Target: plasmid maintenance system killer, from Bacillota.

Target sequence: MEIGYDKPKLEKYFDNYTEMQKKIGPPLTKCVKLRINQLGAATTFQEYLDIGLGKPHDLSGVDHGCYGISLTANYRLVVYPDADDLSSESLSNCKKVFIKGVIDYHGSHRSVLIP

Starting antibody Fv, numbered sequentially along each chain: VH: EVQLVESGGGLVQPGGSLRLSCAASGFTLSNNDIHWVRQAPGKGLEWVASIYLEFGSTYYADSVKGRFTISADTSKNTAYLQMNSLRAEDTAVYYCARLGDYAEEFTYFVYWGQGTLVTVSS VL: DIQMTQSPSSLSASVGDRVTITCRASQSVGDNVAWYQQKPGKAPKLLIYSADNLQSGVPSRFSGSRSGTDFTLTISSLQPEDFATYYCQQWRSVSFTFGQGTKVEIK

All structures and binding outcomes here are computational predictions, and none has been measured.

## Trial 1

Heavy Gly100Pro + light Val29Ile changes two peripheral residues: the glycine grazes target Lys30, and the valine target Asn74 and His106. Upon mutation, the complex is predicted to form less readily. No reliable pose emerges to explain this, though proline may restrict the heavy CDR3 backbone. The starting design stays.

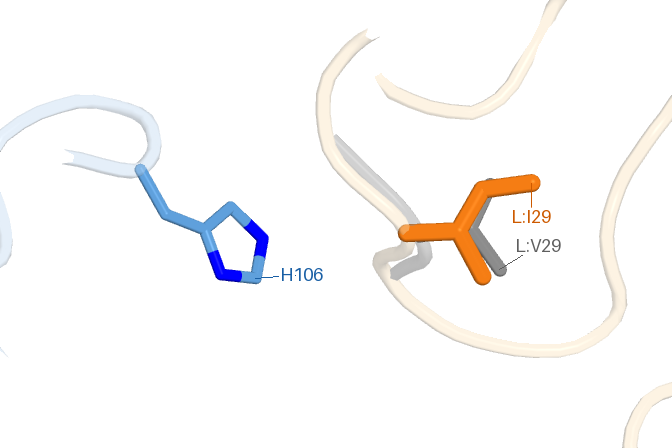
Light Val29Ile overlaid on the earlier pose near target His106, with the old side chain gray, the new one orange and the target blue. Only one of the repeated predictions is pictured each time, with dashes for its possible hydrogen bonds; the discussion ignores those that don't recur across predictions.

## Trial 2

The mutations are heavy Gly100Phe + Phe106Arg + Thr107Ile + light Asn32Asp. Heavy Gly100 borders target Lys30, and heavy Phe106 rests against target Lys30, Cys31 and Leu34. Heavy Thr107 contacts target Pro27 and hydrogen-bonds to Thr72, while light Asn32 meets target Ala73.

This variant probably binds far less strongly and is dropped. Its placement is uncertain, but arginine plausibly suits a nonpolar patch beside a lysine poorly.

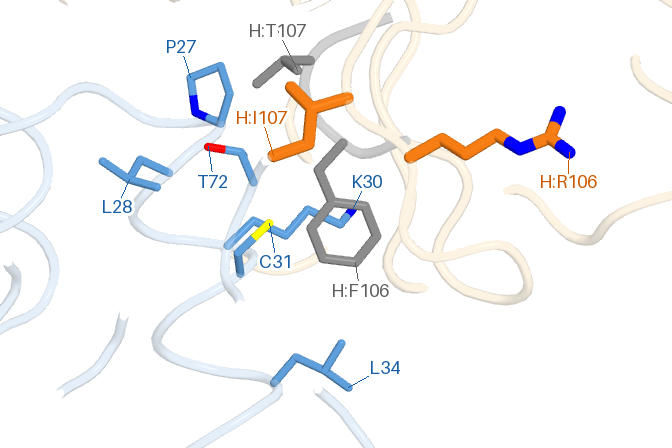
Heavy Thr107Ile + Phe106Arg with target Pro27, Leu28, Lys30, Cys31, Leu34 and Thr72.

## Trial 3

This trial makes light Gly30Lys + Asn32Leu + Ser50Asn + Ser93Leu. The glycine backbone hydrogen-bonds to target His106, and the asparagine contacts target Ala73. Light Ser50 skims target Thr72 and Ala73, and light Ser93 the target's Ile24 to Pro27 stretch.

Next to the best design so far, the variant is predicted to bind about equally well. Light Lys30 pairs with target Asp104 and lies against Tyr75, light Asn50 hydrogen-bonds to target Thr72, and light Leu93 reaches target Ile24. Losses, including hydrogen bonds to target His106, may offset these gains. Nothing is carried forward.

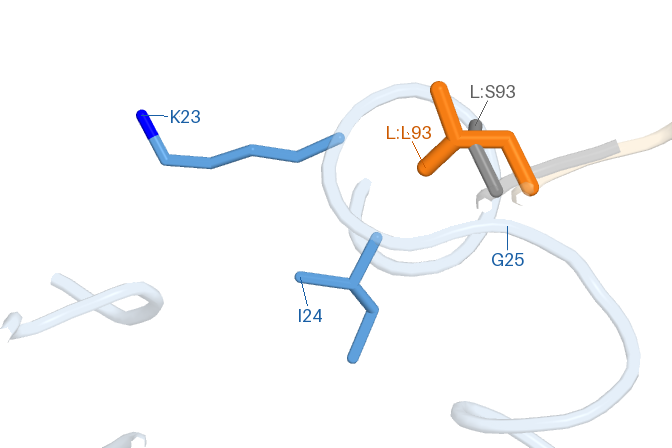
Light Ser93Leu with target Lys23, Ile24 and Gly25.

## Trial 4

Next comes heavy Asn32Ile + Tyr52His + Tyr59His. The asparagine grazes target Lys30. Both tyrosines contact target Pro26, with heavy Tyr52 also covering target Pro27 and heavy Tyr59 hydrogen-bonding to target Gln21.

With these mutations, the complex is expected to form much less readily, and they are discarded. There is no dependable pose, but smaller, more polar histidines may cover the prolines less well.

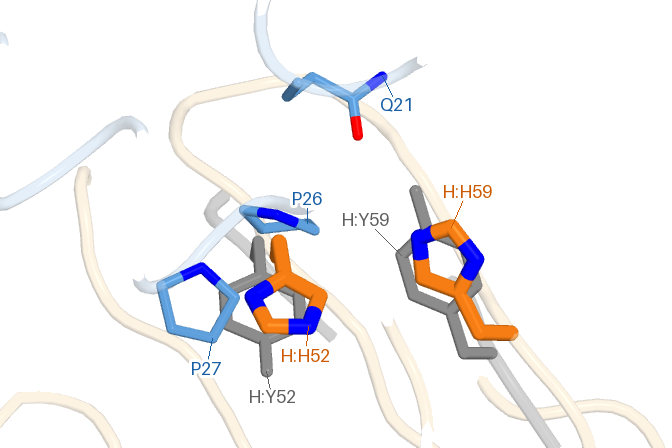
Heavy Tyr52His + Tyr59His with target Gln21, Pro26 and Pro27.

## Trial 5

Heavy Tyr59Trp + Thr107Ser + light Ser93Thr replaces the tyrosine at target Gln21 and Pro26, the threonine at target Pro27 and Thr72, and the serine near target Ile24.

The variant probably binds about as strongly and is not kept. Heavy Trp59 still covers target Pro26, light Thr93 meets target Ile24, and light Trp91 gains target Thr72. This added packing may balance the lost hydrogen bonds to target Gln21 and Thr72.

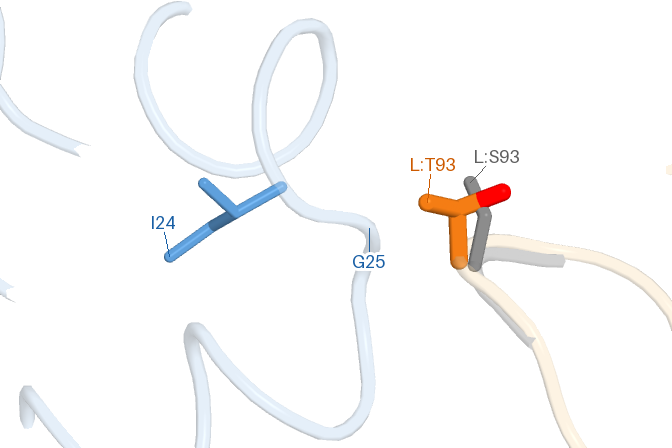
Light Ser93Thr with target Ile24 and Gly25.

## Trial 6

Heavy Asp33Arg + Glu54Leu replaces two acids that form salt bridges with target Lys30 and Lys33, respectively.

Compared with the best design so far, predicted binding is far worse, so the pair is dropped. No trustworthy pose is available, but charge is the likely cause: both lysines lose an acidic partner, and arginine may repel them.

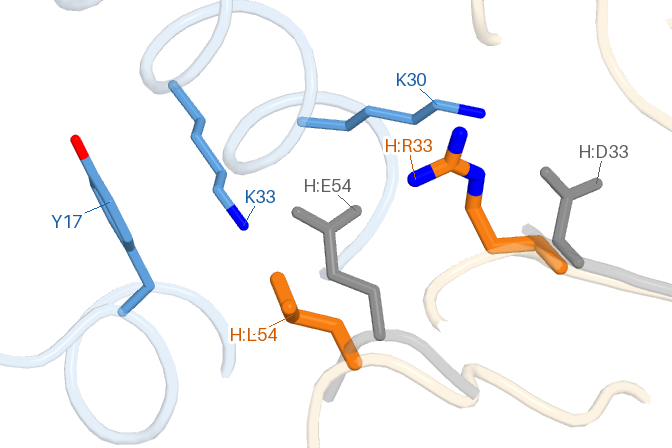
Heavy Asp33Arg + Glu54Leu overlaid on the earlier pose, with target Tyr17, Lys30 and Lys33.

## Trial 7

Heavy Ala103Ser + Phe106Gly alters two residues touching target Cys31, the phenylalanine also covering target Lys30 and Leu34.

Upon mutation, the complex is predicted to form far less readily, and the starting design remains. The pose is unresolved, but glycine presumably leaves the nonpolar patch bare. Both variants lacking heavy Phe106 fare badly, although neither isolates it.

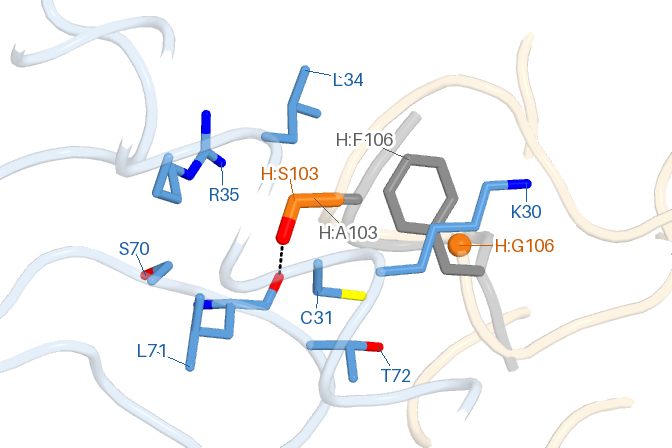
Heavy Ala103Ser + Phe106Gly with target Lys30, Cys31, Leu34, Arg35 and Ser70 to Thr72.

## Trial 8

In light Asn32Met + Ser93Gln, the outgoing asparagine contacts target Ala73, and the serine lies loosely along target Ile24 to Pro27.

This variant probably binds about as strongly and is set aside. Light Met32 spans target Thr72 and Ala73, while light Gln93 contacts target Ile24 and hydrogen-bonds to the Lys23 backbone. The cost of ordering two flexible side chains may cancel the benefit.

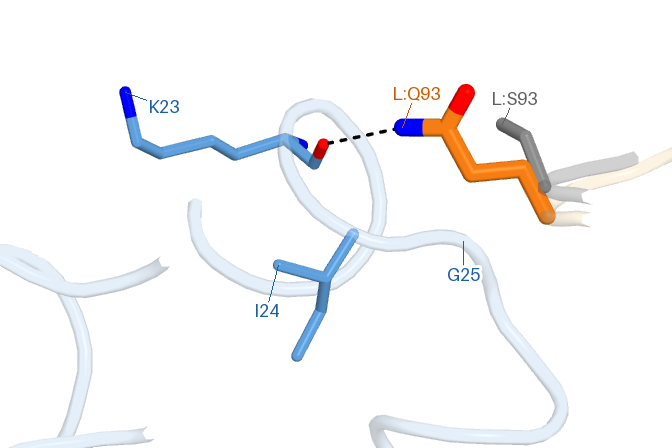
Light Ser93Gln with target Lys23, Ile24 and Gly25.

## Trial 9

Heavy Ala103Ser + light Ser93Tyr changes the alanine against target Cys31 and the serine skimming target Ile24 to Pro27.

Next to the best design so far, the variant is predicted to bind better, and both mutations are carried forward. Heavy Ser103 hydrogen-bonds to target Arg35. Light Tyr93 lies across target Lys22, Ile24 and Gly25 and hydrogen-bonds to the Lys22 backbone, while light Asn32 gains a bond to target Tyr75. A rigid ring with a polar tip may fit here better than the earlier replacements, though either mutation could be responsible.

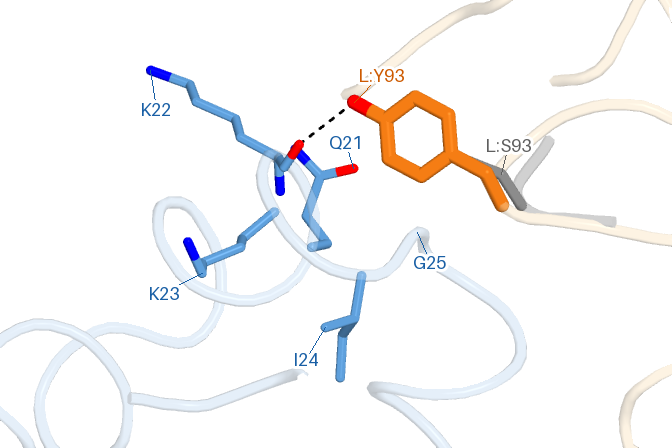
Light Ser93Tyr with target Gln21 to Gly25.

## Trial 10

The mutations are heavy Ser57Thr + Tyr108His + light Gly30Ser. In the current model, the serine hydrogen-bonds to target Gln21, the tyrosine grazes target Thr72, and the glycine borders target Asn74.

With these changes, the complex is expected to form more readily, and all three are kept. Heavy Thr57 retains the bond and adds packing against target Gln21, while the other new residues make little or no contact. Heavy Tyr52 and Glu54 now engage target Lys30, which may help, though other contacts disappear, including that of heavy Ser103 with target Arg35.

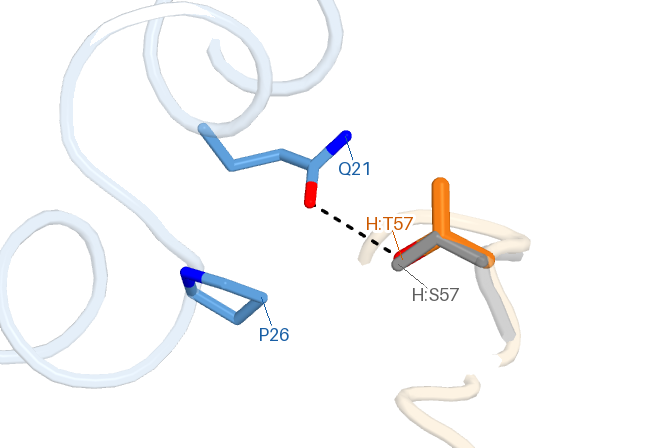
Heavy Ser57Thr with target Gln21 and Pro26.

## Trial 11

Heavy Ser103Ala + light Tyr93Ser restores two starting residues. Heavy Ser103 currently hydrogen-bonds to the target Leu71 backbone, and light Tyr93 covers target Lys22, Ile24 and Gly25.

The variant probably binds much less strongly and is rejected. Alanine returns to target Cys31, serine hardly reaches the surface, and both backbone hydrogen bonds vanish. New light CDR1 contacts with target Asn74 and Tyr75 apparently cannot compensate. This supports the pair without separating its members.

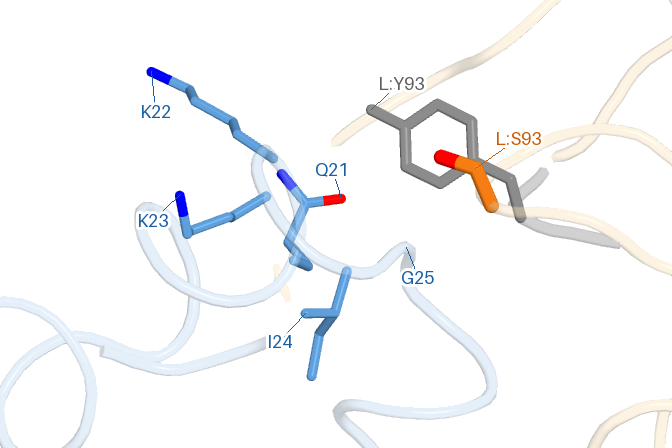
Light Tyr93Ser with target Gln21 to Gly25.

## Trial 12

Heavy Thr57Ser + light Val94Tyr replaces the threonine engaging target Gln21 and the valine resting on target Pro26.

Against the best design so far, the variant binds better in the prediction, and both mutations stay. Heavy Ser57 keeps the hydrogen bond but loses the packing, and light Tyr94 only brushes target Pro26. These contacts do not explain the gain.

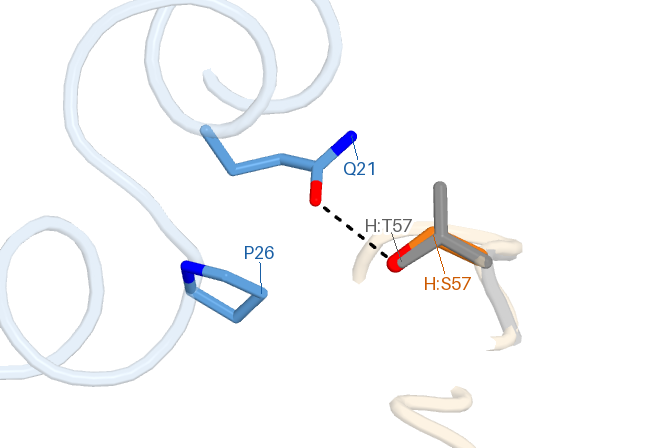
Heavy Thr57Ser with target Gln21 and Pro26.

## Trial 13

This trial makes heavy Leu99Ser + Thr107Ser + His108Tyr + light Arg92Asp. The leucine lies against target Lys30, and the threonine skims target Pro27 and Thr72. Neither the histidine nor the arginine has a persistent target contact.

Upon mutation, the complex is predicted to form more readily, and all four are adopted. The new residues scarcely touch the target. However, light Asn32, Ser50 and Trp91 gain contacts with target Tyr75, Ala73 and Thr72, respectively, while heavy Glu104 loses its salt bridge to target Arg35. Smaller side chains may let the light chain settle closer, and added negative charge may suit this lysine-rich surface.

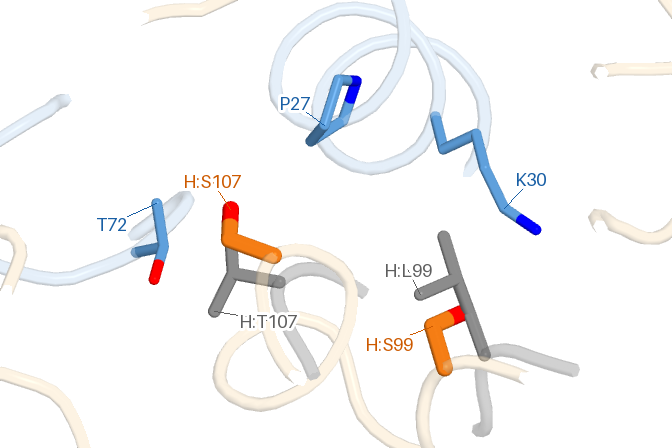
Heavy Thr107Ser + Leu99Ser with target Pro27, Lys30 and Thr72.

## Trial 14

Next is heavy Ser103Ala + Ser107Arg + light Ser30Lys + Tyr94Arg. Heavy Ser103 bonds to the target Leu71 backbone, heavy Ser107 grazes target Pro27, and light Ser30 borders target Asn74, Asp104 and His106. Light Tyr94 now covers target Lys22 and Gly25 and hydrogen-bonds to the Lys22 and Lys23 backbone.

This variant probably binds far less strongly and is dropped. Heavy Arg107 reaches target Pro27 and Thr72, and light Lys30 pairs with target Asp104. Light Arg94 keeps the backbone bonds but loses the ring's packing, and heavy Glu54 loses its bridge to target Lys30. Three added positive charges plausibly outweigh the new contacts.

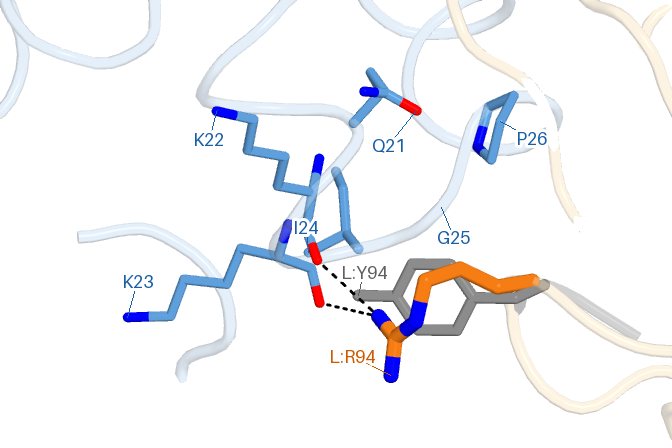
Light Tyr94Arg with target Gln21 to Pro26.

## Trial 15

In heavy Phe55His + Ser57Gly + Glu104Tyr, the outgoing phenylalanine sits among target Tyr17, Gln21, Pro26, Thr29 and Lys30. The serine hydrogen-bonds to target Gln21, and the glutamate skims target Arg35, Leu71 and Thr72.

Next to the best design so far, modelled binding is far worse, and nothing is kept. Heavy His55 hydrogen-bonds to target Lys33 but retains packing only with target Tyr17. Target Gln21 trades its bonds to heavy Ser57 and Tyr59 for one to the heavy Gly56 backbone. Lost nonpolar burial is a likely contributor.

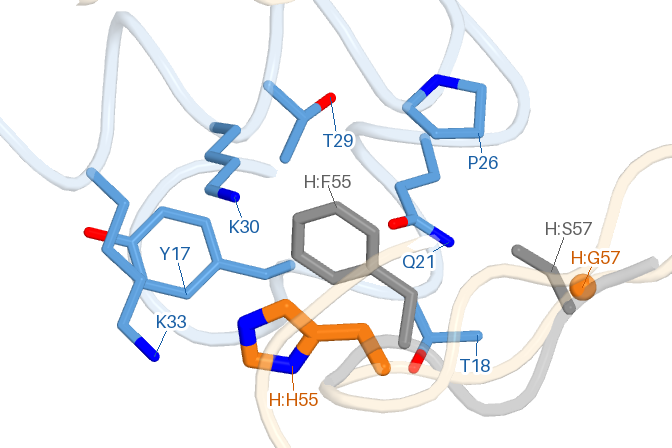
Heavy Phe55His + Ser57Gly with target Tyr17, Gln21, Pro26, Thr29, Lys30 and Lys33.

## Trial 16

Heavy Ser103Pro + light Tyr93Glu replaces the serine bonded to target Leu71 and a tyrosine that now nestles among target Ile24, Leu28, Tyr75 and Leu113, hydrogen-bonding to Tyr75.

With this pair, the complex is expected to form much less readily, so it is discarded. Proline contacts target Cys31 and Leu34 but loses the hydrogen bond, and glutamate keeps only target Ile24. A carboxylate probably suits this largely nonpolar pocket poorly, and proline may also strain its loop.

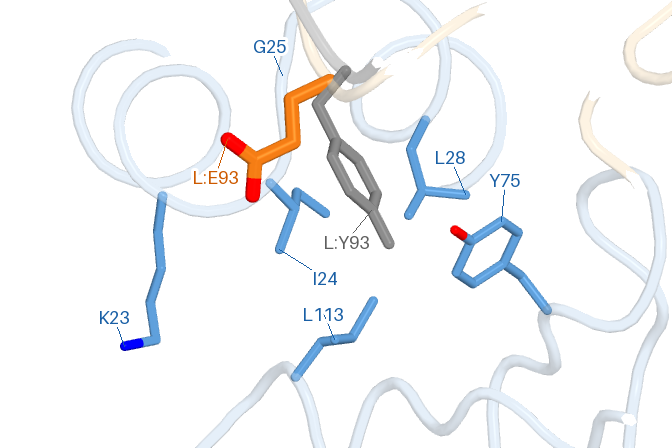
Light Tyr93Glu with target Lys23, Ile24, Gly25, Leu28, Tyr75 and Leu113.

## Trial 17

The mutations are heavy Asn32Lys + Ser103Gly + light Trp91Tyr + Tyr93Ile. The asparagine grazes target Lys30, and the serine bonds to target Leu71. The tryptophan covers target Leu28, Thr72 and Tyr75, and the tyrosine fills the neighbouring pocket.

The variant probably binds far less strongly and is not kept. Light Tyr91 makes no lasting contact, and the other new residues touch only lightly. Lost aromatic packing around target Leu28 and Tyr75 is a plausible cause, though no mutation is isolated.

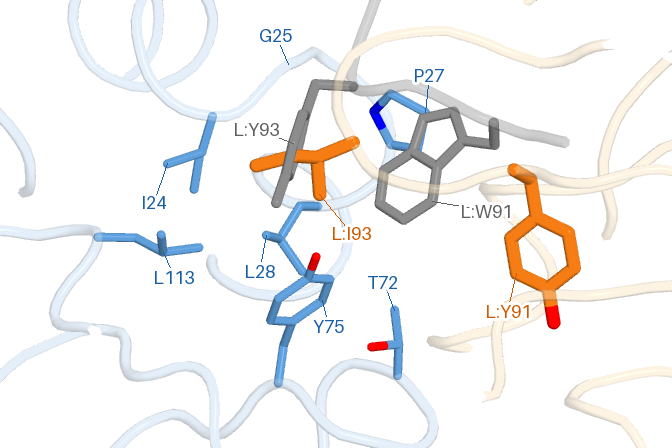
Light Tyr93Ile + Trp91Tyr with target Ile24, Leu28, Thr72, Tyr75 and Leu113.

## Final design

The best design overall comes from trial 13: VH: EVQLVESGGGLVQPGGSLRLSCAASGFTLSNNDIHWVRQAPGKGLEWVASIYLEFGSTYYADSVKGRFTISADTSKNTAYLQMNSLRAEDTAVYYCARSGDYSEEFSYFVYWGQGTLVTVSS VL: DIQMTQSPSSLSASVGDRVTITCRASQSVSDNVAWYQQKPGKAPKLLIYSADNLQSGVPSRFSGSRSGTDFTLTISSLQPEDFATYYCQQWDYYSFTFGQGTKVEIK

It carries heavy Leu99Ser + Ala103Ser + Thr107Ser + light Gly30Ser + Arg92Asp + Ser93Tyr + Val94Tyr. It is predicted to bind far better than the start, with a confidently modelled interface.

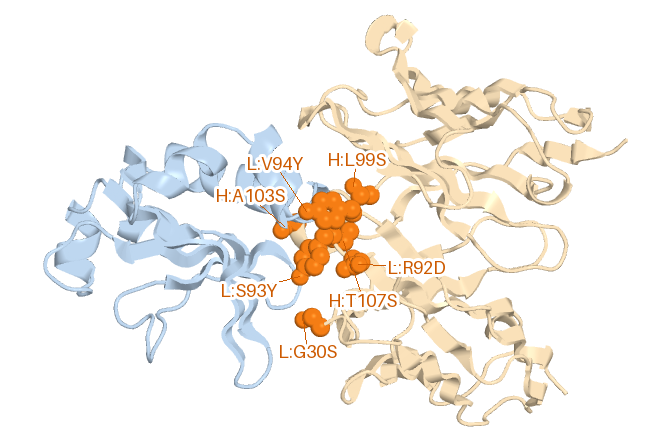
The final complex, with the target pale blue, the binder pale orange and side chains that differ from the start as orange spheres.

## What the predictions favor

The predictions favor aromatic side chains over the target's nonpolar patches, although every trial combines mutations, so single-position preferences are inferences. Heavy Tyr52, Phe55 and Tyr59 surround target Pro26, and heavy Phe106 covers target Cys31 and Leu34. Light Trp91 and Tyr93 share target Leu28 and Tyr75, while light Tyr94 lies along target Lys22 and Gly25.

They also favor acids at heavy 33 and 54, facing target Lys30 and Lys33, and small hydroxyl side chains at heavy 57 and 103, bonding to target Gln21 and the Leu71 backbone. Serine suffices at heavy 99 and 107.

The changes to avoid are replacing the central aromatics with smaller or charged residues, removing those two acids, and accumulating positive charge. Extra contacts alone, as seen at light 30, 32 and 50, do not ensure better predicted binding.